Biochemist: The target is a ferritin/DPS domain-containing protein: MSESGVDTSKKVAHELSKVLADSFTVYQKTHGYHWNVRGPNFRGLHLLLEEQYNEIWTSIDEIAERIRALDQFAPMGNGALGNLTSIKDGDPTLSAPDMLKDLVDGHETAIATLKAAAKVADEAGDLSTADLCTVRITAHEKHRWMLKASLSA

The starting design is a 93-residue minibinder: GGGAEALSEALREEIARRKEEAKEEGDEAEFKRIDDLDKQLDEMEAEAERNFEANLEYIRKEEGNDQEKIDKAEAYYDKVLEAIYNEYMEAVS

Predicted starting complex, target first:
Amino acid sequence: MSESGVDTSKKVAHELSKVLADSFTVYQKTHGYHWNVRGPNFRGLHLLLEEQYNEIWTSIDEIAERIRALDQFAPMGNGALGNLTSIKDGDPTLSAPDMLKDLVDGHETAIATLKAAAKVADEAGDLSTADLCTVRITAHEKHRWMLKASLSA
Amino acid sequence: GGGAEALSEALREEIARRKEEAKEEGDEAEFKRIDDLDKQLDEMEAEAERNFEANLEYIRKEEGNDQEKIDKAEAYYDKVLEAIYNEYMEAVS
Repeated sequence: MSESGVDTSKKVAHELSKVLADSFTVYQKTHGYHWNVRGPNFRGLHLLLEEQYNEIWTSIDEIAERIRALDQFAPMGNGALGNLTSIKDGDPTLSAPDMLKDLVDGHETAIATLKAAAKVADEAGDLSTADLCTVRITAHEKHRWMLKASLSA
Repeated sequence: GGGAEALSEALREEIARRKEEAKEEGDEAEFKRIDDLDKQLDEMEAEAERNFEANLEYIRKEEGNDQEKIDKAEAYYDKVLEAIYNEYMEAVS
């Protein structure tokens, strides 16, 4: 039995709101580690993290605008976003390898949230949201691969 | 380094082979998948190179162009590249 159109849009927007919160958290964590990273390769890592947080930053507006296109308010504020995300805050005192590992974990969580959102959107017939989620999954997978490569060294 | 260079050559040859095979079979989805991975690989290589150059610039300007640190930065770069190439070989396969 299909849900009403309003109930379906609210369900998709709720999943996207979790995606948005995860995206903000991974962005903030990446940007914060960009400030705090140390070690023999820190200049390269500094640049790597800058490129990653800029990419994530540009995606946040697209996610929020999709929530608005579903006629739902995008969540805002540290409290609301913190309650929605599954990703914990970063720790500025970690070693560079541990910062990268923490970011890998954050991307993995974001990817899982995006996959769940994509599934809900697809079931709702919301192809635009499912496509957005797929595009974001690919981007986070790329970031995760570079972080893993930087750890393997 | 030699190890990363050999892996790069092998990977680029495999990508080319897989794209041609998909084209001959009319498998447009597989062709696009491999082509997208090829483009991602280019971006990953470029990013790794920029990060390496940033490390070298720091050593030159702030650490007296210390050869031991240069050697370690080169070894790190080679391992990053090897990890990238190994991941993409698996993804293409």

Where do they meet?

Structural biologist: Binder helices 2 and 3 cover two mostly helical stretches of the target, around Asn41 to Glu51 and Lys142 to Ala153. All structures and effects on binding here are a model's predictions, presumably reasonable guesses but not measurements.

Biochemist: What does Asn51Met do in the binder's helix 2?

Structural biologist: It is predicted to improve binding. Asparagine rests against target Gly44 and Leu48, and methionine also reaches Leu45. A longer, nonpolar side chain probably suits these leucines. This variant becomes the parent, the design on which further changes are made.

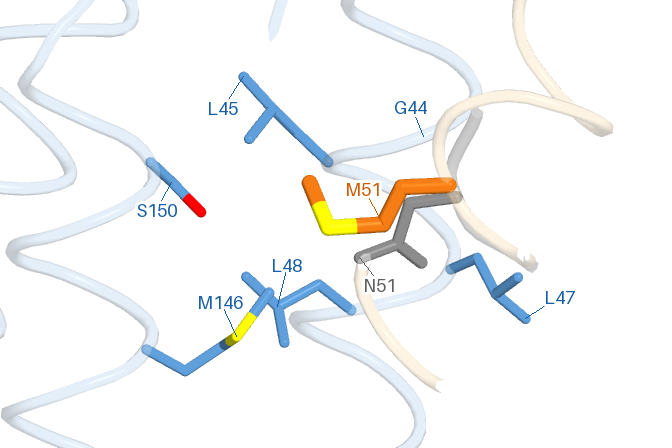
Asn51Met near target Gly44, Leu45 and Leu48, with the old side chain gray, the new one orange and target residues blue. These views use one predicted model apiece and draw its polar contacts as dashes; some don't hold up in repeat predictions, and the text doesn't count them.

Biochemist: And Met51Lys/Tyr58Arg/Ala73Arg?

Structural biologist: Predicted binding is greatly reduced, with no reliable placement of the binder. In the parent, Met51 meets the target's leucines, Tyr58 its Phe42 and Arg43, and Ala73 grazes its Asn41. Positive charges may be unwelcome among leucines and beside Arg43, though no single change can be blamed.

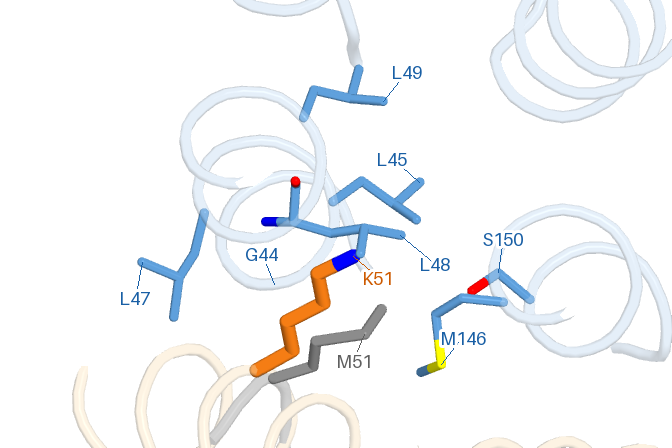
Met51Lys, overlaid on the parent's pose, near target Gly44, Leu45 and Leu48.

Biochemist: What about Glu87Arg in helix 3?

Structural biologist: Predicted binding is essentially unchanged. Arginine leans on target Trp145, which glutamate only brushes, but the added contact brings no clear benefit. Glu87 stays.

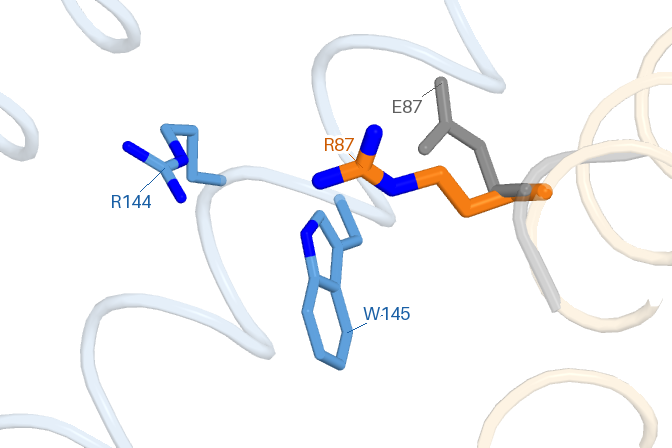
Glu87Arg beside target Arg144 and Trp145.

Biochemist: How does Met44Leu/Glu68Ala/Lys72Ala fare?

Structural biologist: It is about level with the parent by the score and is not kept. Binder residue 44 still touches target Met146 but trades Trp145 for Lys142. Binder positions 68 and 72 have no lasting target contact before or after.

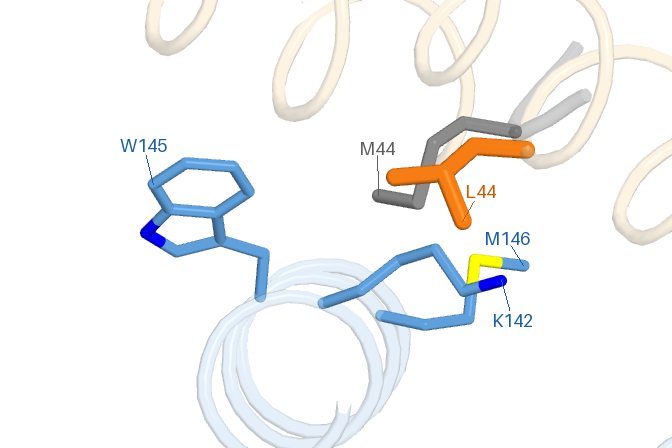
Met44Leu among target Lys142, Trp145 and Met146.

Biochemist: And Asn55Ile/Lys79Glu?

Structural biologist: The pair is predicted to impair binding severely, leaving no trustworthy pose. Binder Asn55 touches target Asn41 and hydrogen-bonds to the Gly44 backbone, while binder Lys79 lies against target Ala153. Isoleucine's side chain cannot form that bond, a plausible cause, although the charge reversal may contribute.

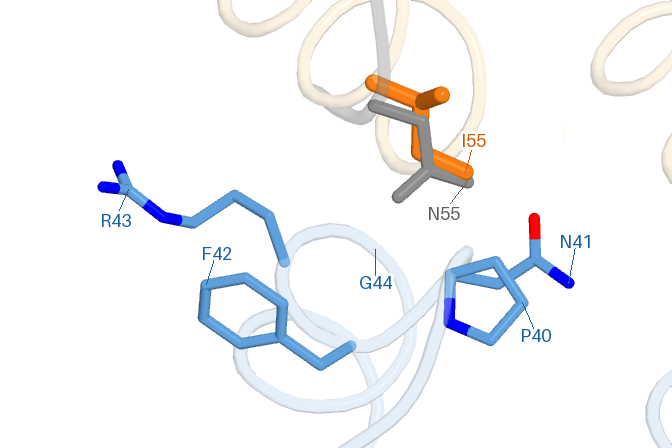
Asn55Ile, overlaid on the parent's pose, near target Asn41 and Gly44.

Biochemist: What happens with Leu37Ile/Gln40Met/Glu47His?

Structural biologist: This variant is predicted to bind more weakly. His47 replaces a like-charge pairing with target Glu51 by a hydrogen bond, but leaves target Leu48. Binder residue 37 loses target Trp145, and residue 40 its faint contacts with Thr138 and Trp145. Those losses may outweigh the new bond.

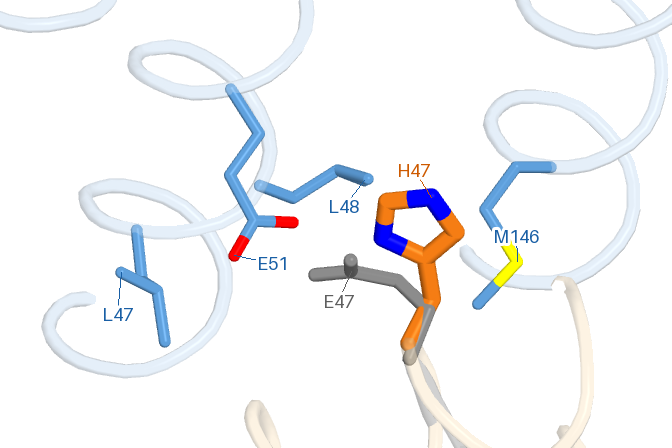
Glu47His near target Leu48, Glu51 and Met146.

Biochemist: And Ala54Pro/Ala83Asn?

Structural biologist: It is far inferior by the score. Asn83 adds a hydrogen bond to the backbone of target Ala149, but position 54 loses target Arg43. Nearby, binder Asn55 loses both its contacts and Tyr58 leaves target Phe42. Proline probably distorts helix 2.

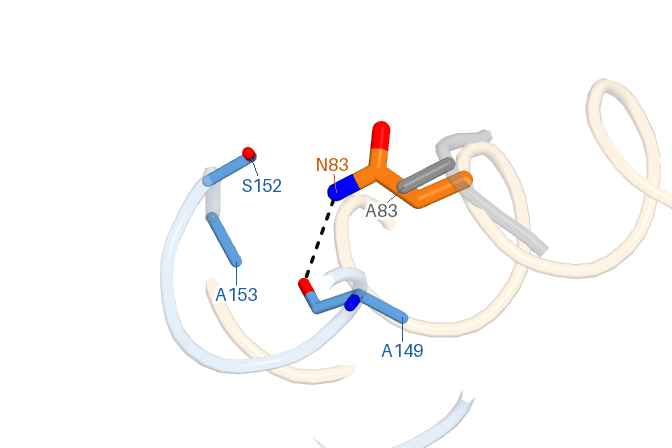
Ala83Asn near target Ala149, Ser152 and Ala153.

Biochemist: What of Gln40Tyr/Ala83Asn?

Structural biologist: Predicted binding hardly moves, so the parent stays. Tyr40 lies against target Thr138, Lys142 and Trp145, where glutamine makes only glancing contact, and Asn83 again bonds to target Ala149. Asn83 seems tolerated, which points to proline as the previous variant's problem.

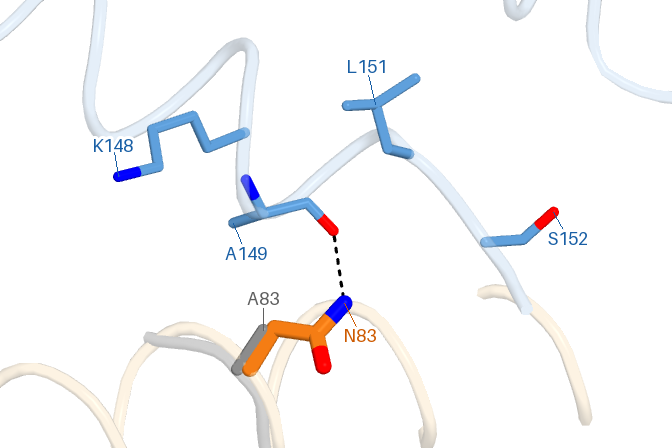
Ala83Asn near target Lys148, Ala149 and Ser152.

Biochemist: And Glu63Gln?

Structural biologist: Predicted binding is about the same. Neither side chain at this binder loop position holds a target contact, and Glu63 is retained.

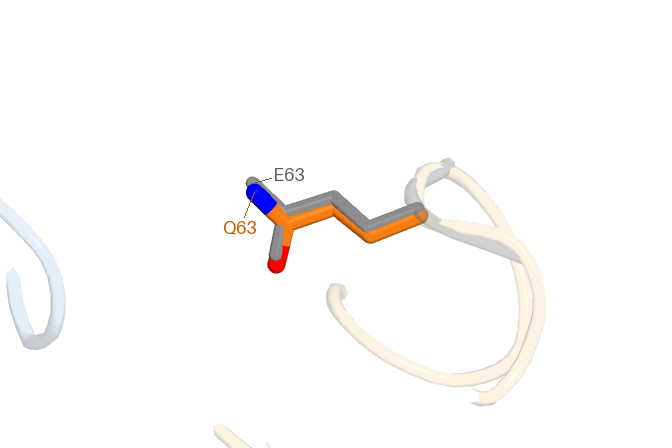
Glu63Gln, with no target residue close enough to draw.

Biochemist: What does Tyr76Phe/Val80Ser do?

Structural biologist: It is predicted to weaken binding. Phenylalanine keeps the ring's contacts with target Asn41, Ser150 and Ala153 but loses the hydrogen bond to the Ser150 backbone. Serine only skims target Ala149, where valine sits snugly. Either loss could matter.

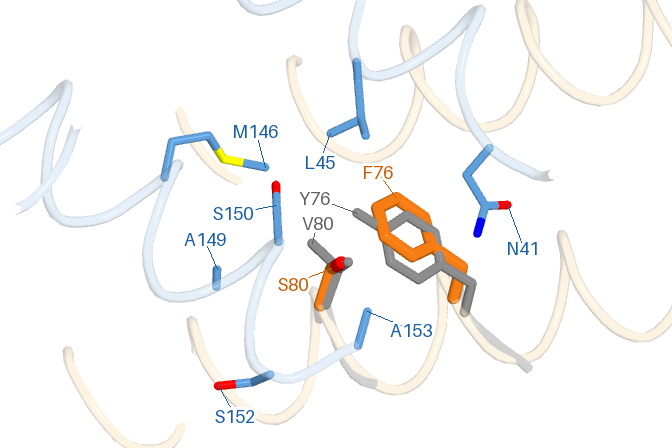
Tyr76Phe/Val80Ser near target Asn41, Ala149, Ser150 and Ala153.

Biochemist: And Met44Leu/Tyr76Trp/Tyr88Met?

Structural biologist: Together they are predicted to strengthen binding, and all three enter the parent. Trp76 gives up the hydrogen bond to target Ser150 but reaches Leu45. Leu44 touches target Lys142 as well as Trp145 and Met146. Met88 keeps tyrosine's contact with Trp145, while binder Ile84 gains contact and a backbone hydrogen bond with that same tryptophan. A closer fit around it may help, but the credit cannot be divided.

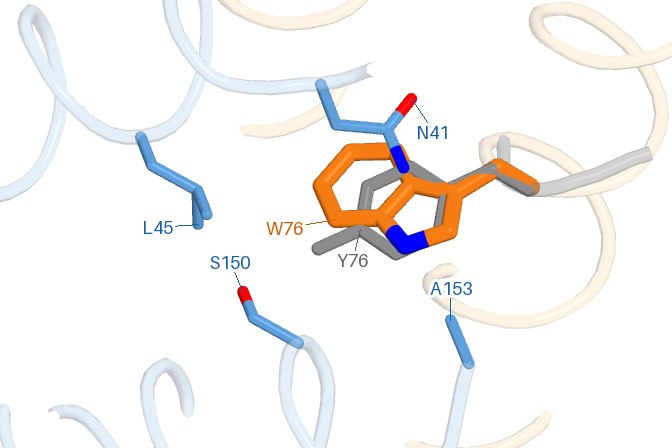
Tyr76Trp among target Asn41, Leu45, Ser150 and Ala153.

Biochemist: How about Glu43Asp/Lys79Arg/Ile84Tyr?

Structural biologist: Predicted binding is sharply reduced. Asp43 preserves the salt bridge to target Lys142, and Arg79 still meets target Ala153. Tyr84, however, loses both the packing and the backbone bond with target Trp145, touching Ala149 instead. Its bulky ring is the likeliest cause, though it is not tested alone.

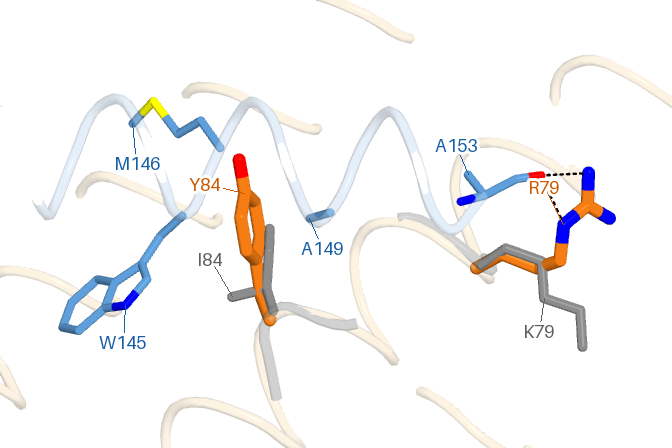
Ile84Tyr and Lys79Arg near target Trp145, Met146, Ala149 and Ala153.

Biochemist: And Trp76Ser?

Structural biologist: Predicted binding is roughly unchanged. Serine exchanges tryptophan's broad contacts for a hydrogen bond to target Asn41, and binder Ile84 loses its hold on target Trp145. The contacts do not explain why this costs so little. Trp76 stays, but a large ring seems dispensable.

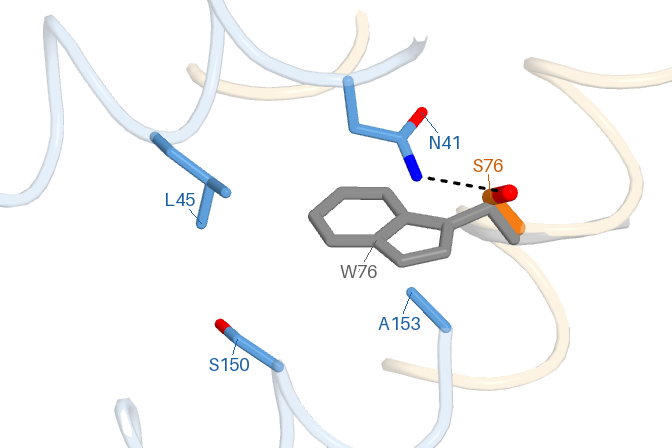
Trp76Ser near target Asn41, Leu45, Ser150 and Ala153.

Biochemist: What about Trp76Ser/Glu87Tyr?

Structural biologist: That combination is predicted to impair binding. Tyr87 extends beyond target Trp145 to Lys148 and Ala149, bonding to the Lys148 backbone, while Ser76 touches only target Ala153. Since Ser76 alone is neutral, Tyr87 appears unfavorable in this setting despite its added contacts.

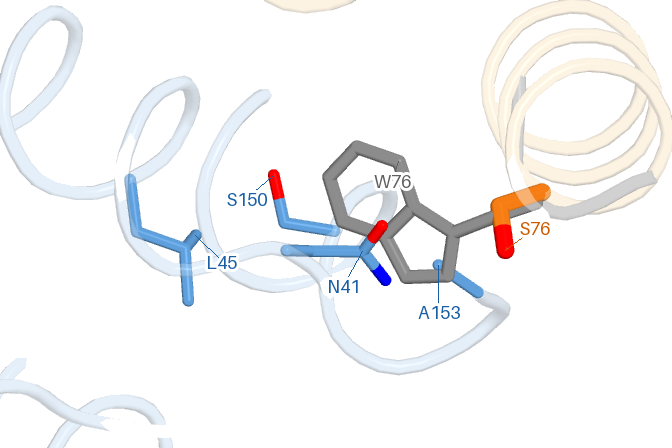
Trp76Ser with target Asn41, Leu45, Ser150 and Ala153.

Biochemist: And Leu41Pro/Glu47Gln?

Structural biologist: The variant is inferior by the score. Gln47 keeps target Leu48 and Met146 and hydrogen-bonds to Glu51, which looks favorable. Pro41, though, loses leucine's contact with target Trp145 and may disturb helix 2.

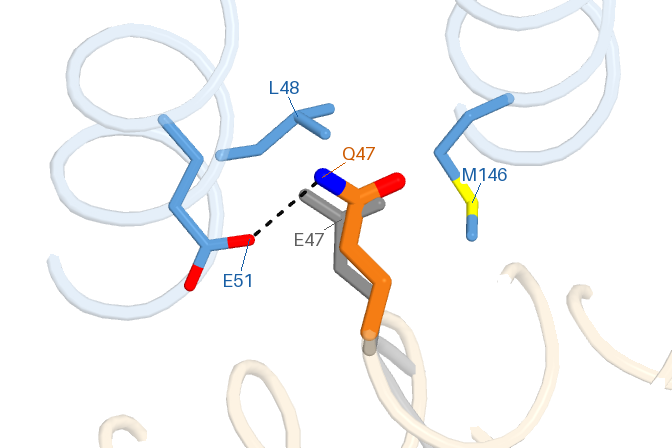
Glu47Gln near target Leu48, Glu51 and Met146.

Biochemist: What does Leu44Trp do?

Structural biologist: It is predicted to weaken binding. Like leucine, tryptophan touches target Lys142, Trp145 and Met146, but it seems to crowd its neighbors. Binder Glu43 loses its salt bridge, Ile84 its backbone bond, and Met88 its contact with target Trp145.

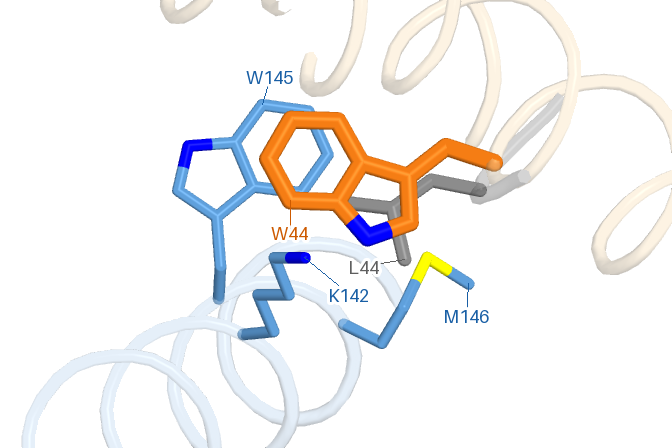
Leu44Trp among target Lys142, Trp145 and Met146.

Biochemist: And Ile15Val/Glu47Ala?

Structural biologist: This variant is predicted to bind more tightly and becomes the parent. Ala47 leaves target Leu48 and only grazes Met146, but it removes a negative charge beside target Glu51. Relief of repulsion is a reasonable explanation, provided the accompanying changes mask that benefit in the His47 and Gln47 variants. Binder position 15, in helix 1, has no persistent target contact, yet a contribution cannot be excluded.

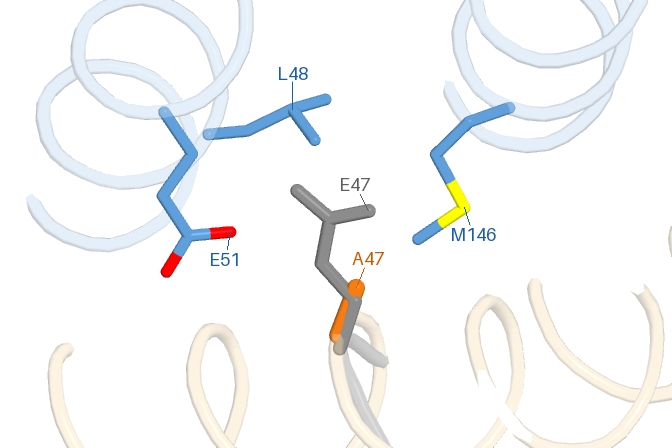
Glu47Ala near target Leu48, Glu51 and Met146.

Biochemist: Which design is best overall?

Structural biologist: The one carrying Ile15Val/Met44Leu/Glu47Ala/Asn51Met/Tyr76Trp/Tyr88Met, which is far superior to the start by the score and has a confidently modelled interface: GGGAEALSEALREEVARRKEEAKEEGDEAEFKRIDDLDKQLDELEAAAERMFEANLEYIRKEEGNDQEKIDKAEAWYDKVLEAIYNEMMEAVS

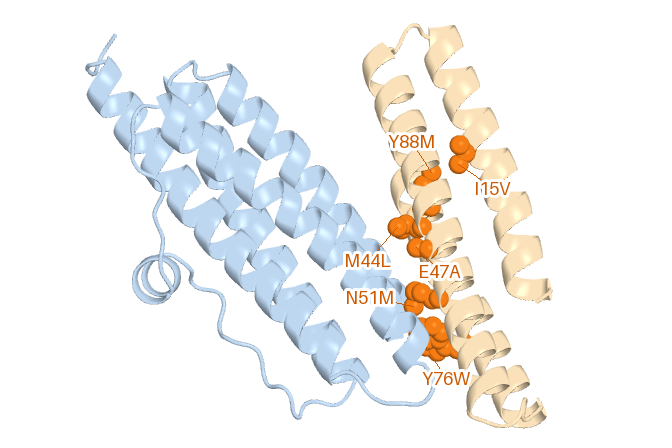
The final complex, with the target pale blue, the binder pale orange and side chains that differ from the start as orange spheres.

Biochemist: So what does this target want from a binder?

Structural biologist: The predictions favor medium-sized nonpolar side chains on two patches: binder Met51 against target Gly44 and Leu48, and binder Leu41, Leu44, Ile84 and Met88 around target Trp145 and Met146. Polar contacts frame them, with binder Glu43 and Arg50 pairing with target Lys142 and Glu51, and binder Asn55 bonding to the target's Gly44 backbone. They also favor keeping binder Tyr58 against target Phe42 and Arg43, a nonpolar Val80, and probably a small, uncharged residue at 47. Binder position 76 accepts tryptophan or serine.

They disfavor tryptophan at binder position 44. Judging from combined changes, they also disfavor proline in helix 2, tyrosine at 84 or 87, positive charge at 51 and 58, and loss of Asn55. Extra contacts or hydrogen bonds do not by themselves ensure better predicted binding.